An antibody Fv against a DUF3253 domain-containing protein from Salinisphaera

Target, a DUF3253 domain-containing protein from an unclassified Salinisphaera: MSRLEDADPIIAAIRRLTGSRGPDRTCCPSEVARRVAADDWRSAMSAVRAAAVTLACRGEIDICRGGLTLDPEAPLRGPIRLRRRGC
Starting antibody, heavy and light variable domains, each numbered sequentially from its first residue: VH: QVQLVESGGGVVQPGRSLRLSCAASGFTVSDYQMHWVRQAPGKGLEWVAIIWLDESNKYYADSVKGRFTISRDNSKNTLHLQMNSLRAEDTAIYYCARLPIARRPRKIDSSKYVWGQGTTVTVSS VL: QSVLTQPPSVSEAPRQRVTISCSGSSSKTDDYTINWYQQFPGKAPKLLIYYNSNRASGVSDRFSGSKSGTSASLAISGLQSEDEAYYYCAAYDFSLDRAVFGGGTKLTVL

Backbone model:
């Protein structure tokens, strides 16, 4: 119950994609949604953004807009990017 | 002018159920992780449950796991705590809250981290 | 017992400085981000300090927080009778997916 892990396909996809990109490159939430829901990816977008908030609160990723790291505990309005946390 | 208001407390017998509600104003509950925290008479604060933005992402204190369910109603902007199989040790004031939990948050508007006034649950024969 | 240990009570004279400790019980508490709450009798808690050392909106600069390793401290300078309250440290444990509160410390201003 306390493991945020491979059993959640959205969490797993975020970890894999941000991990392969490293701390210097970002990915967008739609890339994650396409991996888990293929043609139905738009219906997964809110779940991907929710999972990203959880991972960012845990310190595993950053949520970004432009060059700025956003506060994961504030509302996320507009386009965002996901990135592995470098430190 | 962020506010949380709990309701639904009362006196109930052991083994019965009770449902607490928490009405939020000034923010949308589905945008944040939300918590229930309780305080028994004369005792400290005890965390009860969290619900994340993904409604299926929920966690409970061991003392309530399997008996309590946290949920939210996004259409009414409310948080809920369904309490089943109540015991005397569940007697407490129950608070809903937005709590800061992120490991390395940016410094931003901390006024959004609020507690409700609490609602009292008494479980006794 | 509690993962975060606080003294049950502290007291000090007006205008003086007091510290309230919050000690983690294991090495995993090195990674905790400590928040502090103030609670007056009959009232809900109020956020005082977040992320170890940041004062919440409207909190006097007489309050300060710090953390080193598994230990955190809340310091209150220029003590006033209005500071009499319970003070709780808290953290979220991501390995257990739960929040943790210290046992609380009653501050008495003599």
């Amino acid at each position: 119950m306390s493991r945020l892990e491979d059993a959640d396909p959205i969490i797993a996809a975020i970890r894999r994609l941000t991990g392969s990109r490293g701390p210097d490159r970002t990915c967008c939430p739609s890339e994650v949604a396409r991996r888990v829901a293929a043609d139905d990816w738009r219906s997964a977008m809110s779940a991907v953004r929710a999972a990203a908030v959880t991972l960012a609160c845990r310190g595993e990723i950053d949520i970004c807009r432009g060059g700025l790291t956003l506060d994961p505990e504030a509302p996320l309005r507009g386009p965002i990017r996901l990135r592995r946390r470098g430190c | 002018q962020v506010q949380l208001v709990e309701s639904g407390g009362g006196v109930v017998q052991p083994g019965r159920s009770l449902r607490l509600s928490c009405a939020a104003s000034g923010f949308t509950v589905s945008d944040y992780q939300m918590h229930w925290v309780r305080q028994a008479p004369g005792k400290g604060l005890e965390w009860v449950a969290i619900i994340w933005l993904d409604e299926s992402n929920k966690y409970y204190a061991d003392s309530v796991k399997g008996r309590f369910t946290i949920s939210r109603d996004n259409s009414k902007n409310t948080l809920h705590l369904q309490m089943n199989s109540l015991r005397a040790e569940d007697t407490a004031i129950y608070y809903c809250a937005r709590l800061p939990i992120a490991r390395r948050p940016r410094k931003i508007d901390s006024s959004k981290y609020v507690w409700g006034q609490g609602t009292t649950v008494t479980v006794s024969s | 017992q509690s993962v975060l240990t606080q003294p049950p009570s502290v007291s000090e004279a007006p205008r003086q400085r007091v510290t309230i400790s919050c000690s983690g019980s294991s090495s995993k508490t090195d990674d905790y981000t400590i928040n502090w709450y103030q609670q007056f009798p009959g009232k809900a808690p109020k956020l005082l300090i977040y992320y170890n050392s940041n004062r919440a909106s409207g909190v006097s600069d007489r309050f300060s927080g710090s953390k080193s390793g598994t230990s955190a401290s809340l310091a209150i300078s220029g003590l006033q009778s209005e500071d009499e309250a319970y003070y709780y440290c808290a953290a979220y444990d991501f390995s257990l997916d739960r929040a943790v509160f210290g046992g609380g410390t009653k501050l008495t201003v003599l």

Every structure here was predicted, and every verdict on binding was computed from those predicted interfaces; nothing was measured.

1. The first variant put glutamic acid in place of heavy Asp31, in CDR-H1. Against the starting design it was a better predicted binder, and it became the incumbent. Asp31 had only grazed target Pro75, while Glu31 formed a salt bridge with target Arg77. Heavy Arg103 also gained a hydrogen bond to the backbone of target Arg58. The likely reason is reach: glutamic acid carries the same negative charge on a longer side chain, enough to pair with the target's arginine.

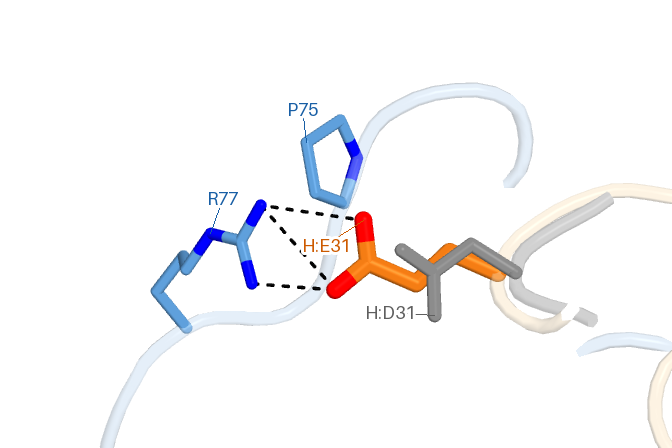
Heavy Asp31 (gray) replaced by glutamic acid (orange), with target Pro75 and Arg77 in blue. Throughout, dashed lines are the polar contacts of just the one model drawn; a bond that most other predictions lack is treated as absent in the text.

2. Three heavy-chain substitutions came together: tyrosine in place of Trp52 and glycine in place of Asp54, both in CDR-H2, and threonine in place of Tyr113 in CDR-H3. Computed binding went down sharply, and the incumbent stayed. Trp52 had packed against target Thr54 and Cys57, Asp54 had lightly touched target Ala50, and Tyr113 had packed against and hydrogen-bonded to target Glu73. The variant had no dependable predicted placement, so its new contacts cannot be read. All three changes removed side-chain bulk, which may have cost packing, but the share of each is unknown.

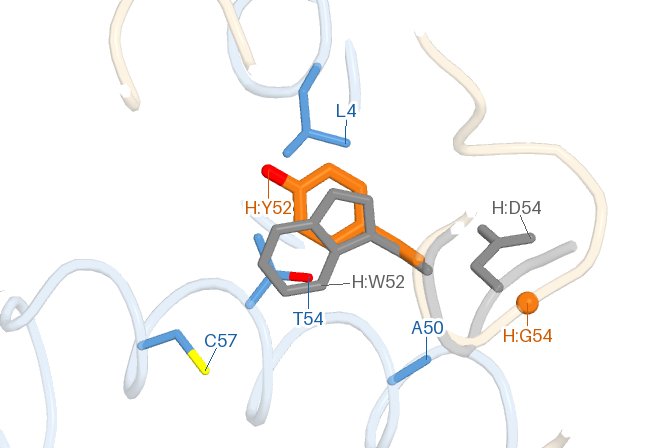
Heavy Trp52 to tyrosine and heavy Asp54 to glycine, with target Leu4, Ala50, Thr54 and Cys57.

3. This variant combined tryptophan in place of heavy Tyr32 in CDR-H1, threonine in place of heavy Asp54 in CDR-H2, and asparagine in place of light Asp31 in CDR-L1. It was a better predicted binder than the incumbent and replaced it. Trp32 kept the packing on target Ala74 and Pro75 but gave up Tyr32's contact with target Glu73, which light Tyr51 now packed against. Thr54 touched target Ala50 as lightly as Asp54 had, and light residue 31 had no steady target contact before or after. Losing a negative charge near target Asp8 may have helped, though the substitutions were not separated.

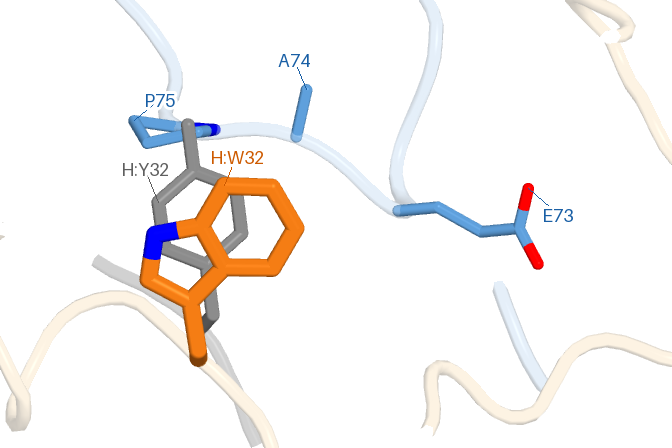
Heavy Tyr32 to tryptophan, with target Glu73, Ala74 and Pro75.

4. Next, tyrosine went back in place of heavy Trp32, alone. Computed binding went down, and the incumbent kept its tryptophan. Tyr32 recovered its packing on target Glu73 and still met Ala74 and Pro75. Heavy Gln33 and the backbones of heavy Ile101 and Ala102 gained hydrogen bonds to Glu73 as well. Against that, heavy Pro100 lost Glu73, heavy Arg106 lost target Pro72, and heavy Arg103 lost its bond to the Arg58 backbone. The larger aromatic surface of tryptophan probably suited this patch better, even with fewer polar contacts around it.

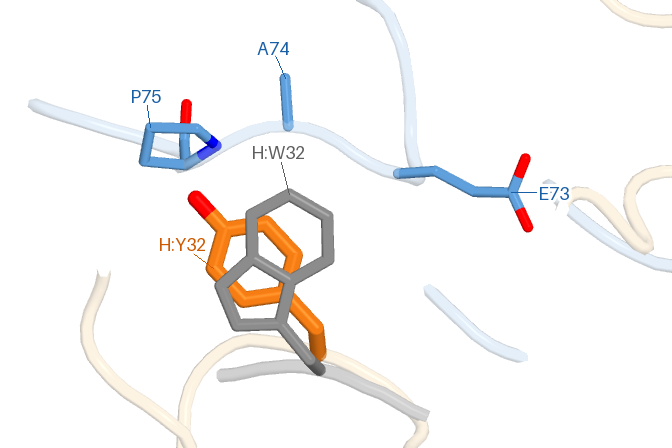
Heavy Trp32 to tyrosine, with target Glu73, Ala74 and Pro75.

5. Serine in place of heavy Ala102, in CDR-H3, left computed binding about level with the incumbent, which was retained. Ala102 had packed against target Cys57 and Glu73. Ser102 kept both contacts and added a hydrogen bond to Glu73. The small polar side chain evidently fitted, but its extra bond brought no clear predicted gain, perhaps because a single exposed polar contact is worth little.

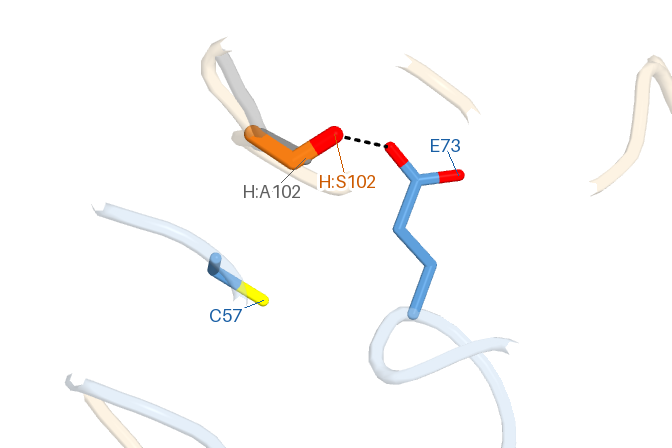
Heavy Ala102 to serine, with target Cys57 and Glu73.

6. Lysine in place of heavy Ser56, in CDR-H2, was a better predicted binder and became the incumbent. Neither the serine nor the lysine held a steady target contact in this comparison. The differences lay nearby: heavy Trp52 now packed on target Arg58, and heavy Thr54 packed on target Ala51 and hydrogen-bonded to target Thr54, while heavy Trp32 lost target Ala74. A positive charge near the target's acidic Asp8 may have been favorable, but the direct contacts did not show why the prediction improved.

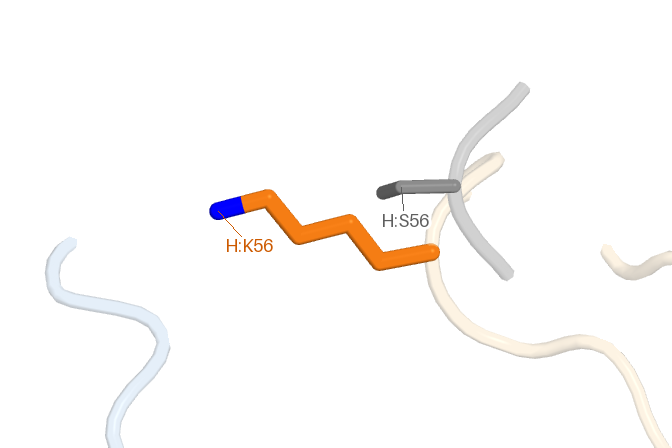
Heavy Ser56 to lysine, with no target residue close enough to be drawn.

7. Phenylalanine in place of heavy Leu53 and aspartic acid in place of heavy Thr54, both in CDR-H2, were joined by asparagine in place of light Asp97 in CDR-L3. The result was a far poorer predicted binder, and the incumbent stood. Phe53 kept target Ala50 and Val53 and added Arg49. Asp54 kept only Ala50, losing target Ala51 and the hydrogen bond to target Thr54. Light Asn97 lost the salt bridge that Asp97 had made with target Arg58. The antibody also shifted on the target, and heavy Trp52 gave up Cys57 and Arg58. Loss of the charge pair at Arg58 may have contributed, but the three effects were entangled.

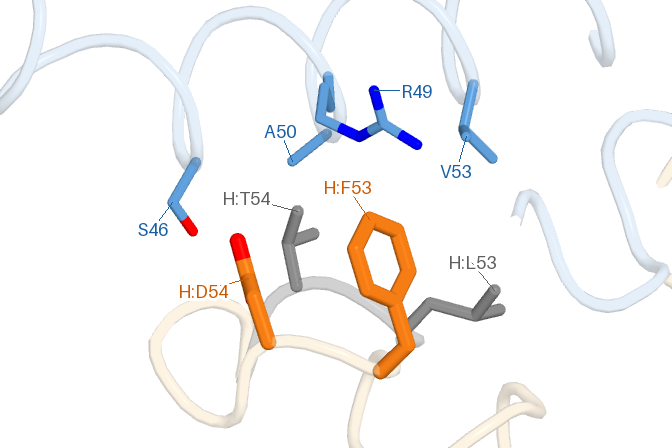
Heavy Leu53 to phenylalanine and heavy Thr54 to aspartic acid, the old binder laid onto the new pose, with target Ser46, Arg49, Ala50 and Val53.

8. Tyrosine in place of heavy Arg103, in CDR-H3, made computed binding go down, so the incumbent remained. The backbone pairing with target Cys57 survived, as did packing on target Arg58, but the side chain's hydrogen bond to the Arg58 backbone was gone. The pose moved: heavy Trp32 picked up target Glu73 and Ala74, while the CDR-H2 contacts from Trp52 to Arg58 and from Thr54 to target Ala51 and Thr54 disappeared. Tyrosine probably could not replace the polar role of arginine here.

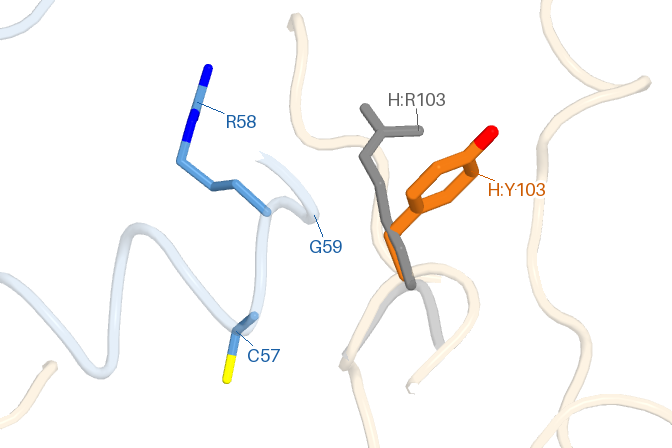
Heavy Arg103 to tyrosine, with target Cys57, Arg58 and Gly59.

9. Lysine in place of heavy Glu31, arginine in place of heavy Ala102 and glycine in place of light Ser95 were tried together. Computed binding went down sharply, leaving the incumbent unchanged. Glu31 had held the salt bridge with target Arg77, and Ala102 had packed closely on target Cys57 and Glu73; light Ser95 had no steady contact. No dependable placement was predicted for the variant. One plausible cost was the reversed charge at position 31, which would set lysine against Arg77, but the variant did not isolate it.

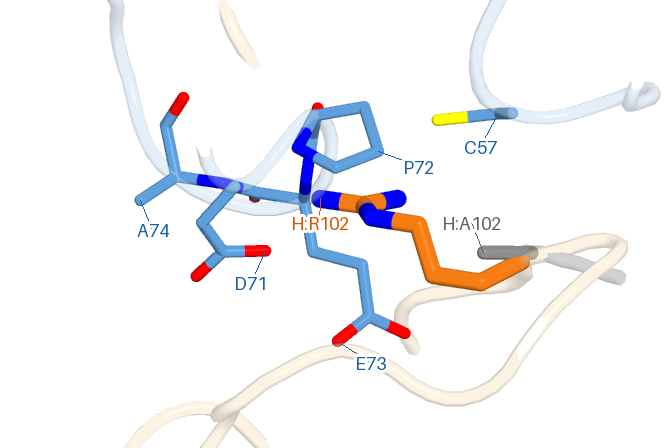
Heavy Ala102 to arginine, the variant laid onto the earlier design's pose, with target Cys57, Asp71, Pro72, Glu73 and Ala74.

10. Histidine in place of heavy Asn57 in CDR-H2, serine in place of heavy Ala102 in CDR-H3 and arginine in place of light Asp30 in CDR-L1 formed the next variant. It was a better predicted binder than the incumbent and took its place. His57 packed on target Leu4, as Asn57 had. Ser102 again kept target Cys57 and Glu73 and added the hydrogen bond to Glu73. Light Arg30, like Asp30, had no steady target contact. Serine alone had made little difference earlier, so the gain probably depended on the other changes or the combination; the contacts did not settle which.

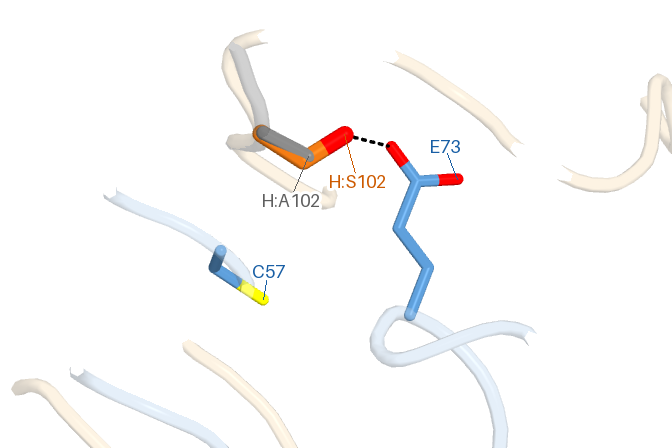
Heavy Ala102 to serine, with target Cys57 and Glu73.

11. Asparagine in place of heavy Arg103 was a far poorer predicted binder, and the incumbent stayed. Yet Asn103 kept the backbone pairing with target Cys57, the hydrogen bond to the Arg58 backbone and the packing on Arg58. Heavy Gln33 and His57 even gained hydrogen bonds, to target Glu73 and Asp8. The losses were elsewhere: heavy Trp52 left Arg58, heavy Thr54 lost its bond to target Thr54, and heavy Pro100 left Glu73. Those losses may have mattered, but they did not fully explain so large a drop.

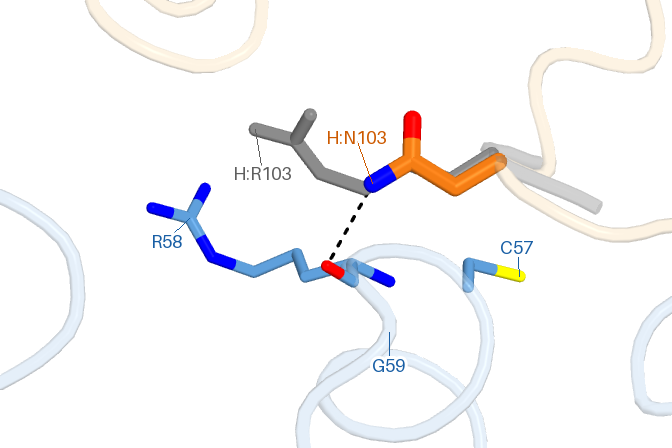
Heavy Arg103 to asparagine, with target Cys57, Arg58 and Gly59.

12. Aspartic acid in place of heavy Thr54, this time alone, sent computed binding down sharply; the incumbent was kept. Asp54 still packed on target Ala50 and hydrogen-bonded to target Thr54, but it lost Ala51 and sat near target Asp8. Heavy Trp52 also lost Arg58. Repulsion between two negative charges was the likely cause.

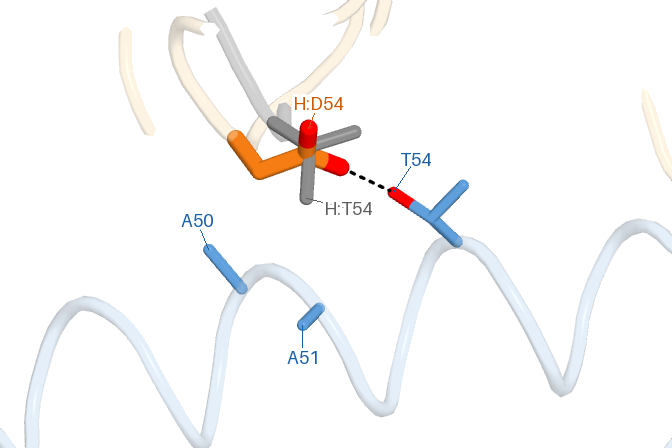
Heavy Thr54 to aspartic acid, with target Ala50, Ala51 and Thr54.

13. The same aspartic acid in place of heavy Thr54 returned with tyrosine in place of heavy Lys112 in CDR-H3 and asparagine in place of light Asp97. This was again a far poorer predicted binder than the incumbent, which did not change. Lys112 had made salt bridges with target Asp71 and Glu73, and light Asp97 had made one with target Arg58. The new placement was not dependable. Neither neutral replacement could keep those charge pairs, but Asp54 alone had already been costly, so their added effect was unclear.

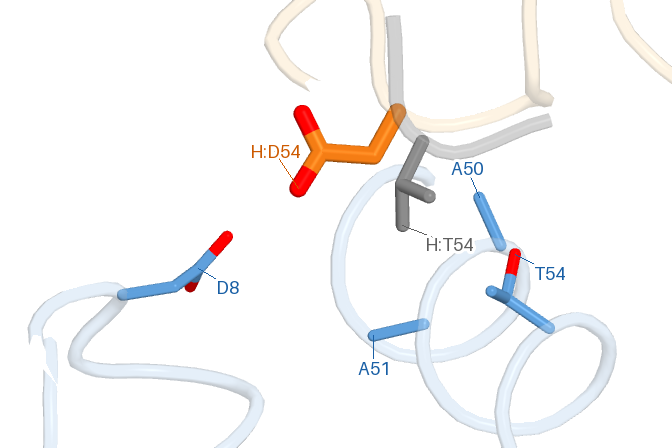
Heavy Thr54 to aspartic acid, the variant laid onto the earlier design's pose, with target Asp8, Ala50, Ala51 and Thr54.

14. Three CDR-H3 substitutions followed: methionine in place of heavy Ser102, asparagine in place of heavy Pro105 and tyrosine in place of heavy Lys112. Computed binding went down sharply, and the incumbent held. Met102 packed on target Pro72 instead of Cys57 and Glu73, and lost serine's hydrogen bond. Asn105 lost a slight touch on Glu73. Tyr112 had no steady contact where Lys112 had paired with Asp71 and Glu73. Heavy Glu31 also lost Pro75 and its salt bridge with Arg77. Removing lysine's positive charge from an acidic patch was a likely cost, though not an isolated one.

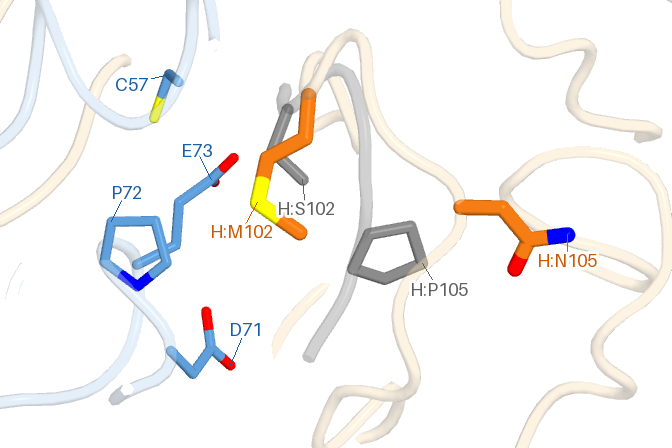
Heavy Ser102 to methionine and heavy Pro105 to asparagine, with target Cys57, Asp71, Pro72 and Glu73.

15. Isoleucine in place of heavy Leu53, valine in place of heavy Lys107 in CDR-H3 and arginine in place of light Ser95 gave a poorer predicted binder, and the incumbent was not replaced. Ile53 still packed on target Ala50 and Val53, and Val107 still packed on target Asp71. Light Arg95 only grazed target Arg3. Heavy His57 gained target Asp8 and Ile11, while heavy Thr54 exchanged its packing on Ala50 and Ala51 for a hydrogen bond to the Ala50 backbone. Valine's lack of a positive charge beside Asp71 may have hurt, but the substitutions were not tested apart.

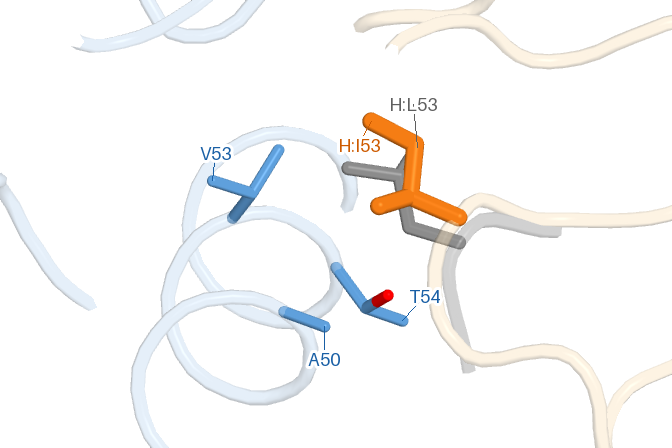
Heavy Leu53 to isoleucine, with target Ala50, Val53 and Thr54.

16. Glutamic acid in place of heavy His57, valine in place of heavy Ile101 and leucine in place of light Asp97 made a far poorer predicted binder; the incumbent stayed. Glu57 left target Leu4, packed on Ile11 and Arg58, and formed a salt bridge with Arg58. Val101 touched Cys57 and Glu73 as faintly as Ile101 had. Light Leu97 packed on Arg58 but could not form Asp97's salt bridge. Hydrogen bonds to Arg58 from heavy Arg103 and the light Phe94 backbone also vanished. The new charge pair apparently did not make up for the contacts lost around Arg58.

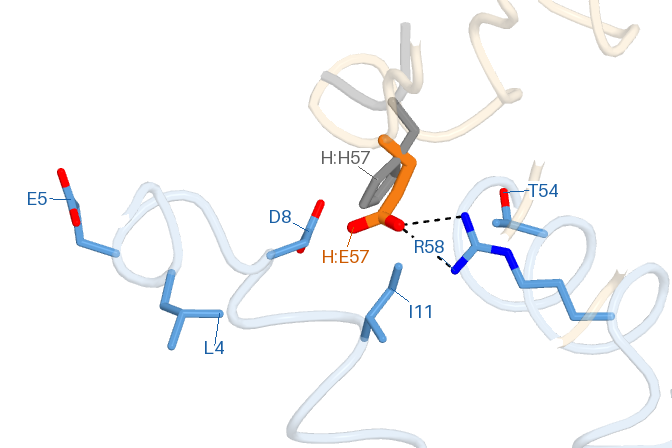
Heavy His57 to glutamic acid, with target Leu4, Glu5, Asp8, Ile11, Thr54 and Arg58.

17. Glycine in place of heavy Arg104, in CDR-H3, brought computed binding down, and the incumbent was retained. Arg104 had packed on target Arg85 despite their like charges; Gly104 only brushed target Ala56, Cys57 and Arg85. Heavy Trp32 and Glu31 lost Pro75, although Trp32 and Gln33 gained contacts with Glu73. The lost side-chain packing probably outweighed any relief from repulsion.

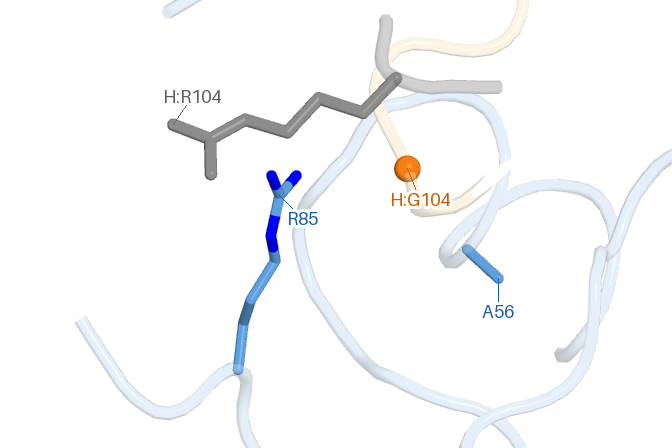
Heavy Arg104 to glycine, with target Ala56 and Arg85.

The overall best was therefore the variant from paragraph 10, a far better predicted binder than the starting design.

Final antibody, heavy and light variable domains: VH: QVQLVESGGGVVQPGRSLRLSCAASGFTVSEWQMHWVRQAPGKGLEWVAIIWLTEKHKYYADSVKGRFTISRDNSKNTLHLQMNSLRAEDTAIYYCARLPISRRPRKIDSSKYVWGQGTTVTVSS VL: QSVLTQPPSVSEAPRQRVTISCSGSSSKTRNYTINWYQQFPGKAPKLLIYYNSNRASGVSDRFSGSKSGTSASLAISGLQSEDEAYYYCAAYDFSLDRAVFGGGTKLTVL

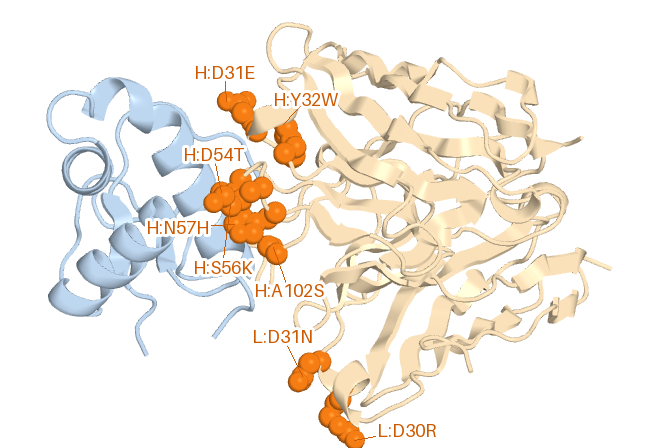
The whole final complex, target pale blue and binder pale orange, with the side chains that differ from the start as orange spheres.

What the predictions favored was a heavy-chain interface with its charges matched to the target, supported by a few light-chain contacts. At heavy position 32, a large aromatic was preferred beside target Ala74 and Pro75, tryptophan over tyrosine. Position 31 favored glutamic acid, within reach of Arg77; lysine there appeared only in a poor combination. Position 54 favored small, uncharged threonine, and aspartic acid near target Asp8 was the clearest thing to avoid. Lysine at 56 helped, for reasons the contacts left open.

In CDR-H3, arginine was favored at 103 over both tyrosine and asparagine, and at 104 over glycine. Position 102 accepted alanine or serine about equally; arginine and methionine there came only within much poorer combinations. Lysine at 112 matched the acidic pair Asp71 and Glu73, and light Asp97 matched Arg58. Keeping both charges looked prudent, though neither was tested alone. The same caution applied to heavy Trp52 and Leu53, whose packing on the target's helical surface was disturbed only alongside other changes. Histidine at heavy 57 and arginine at light 30 arrived together in the best design, so their separate worth remained open.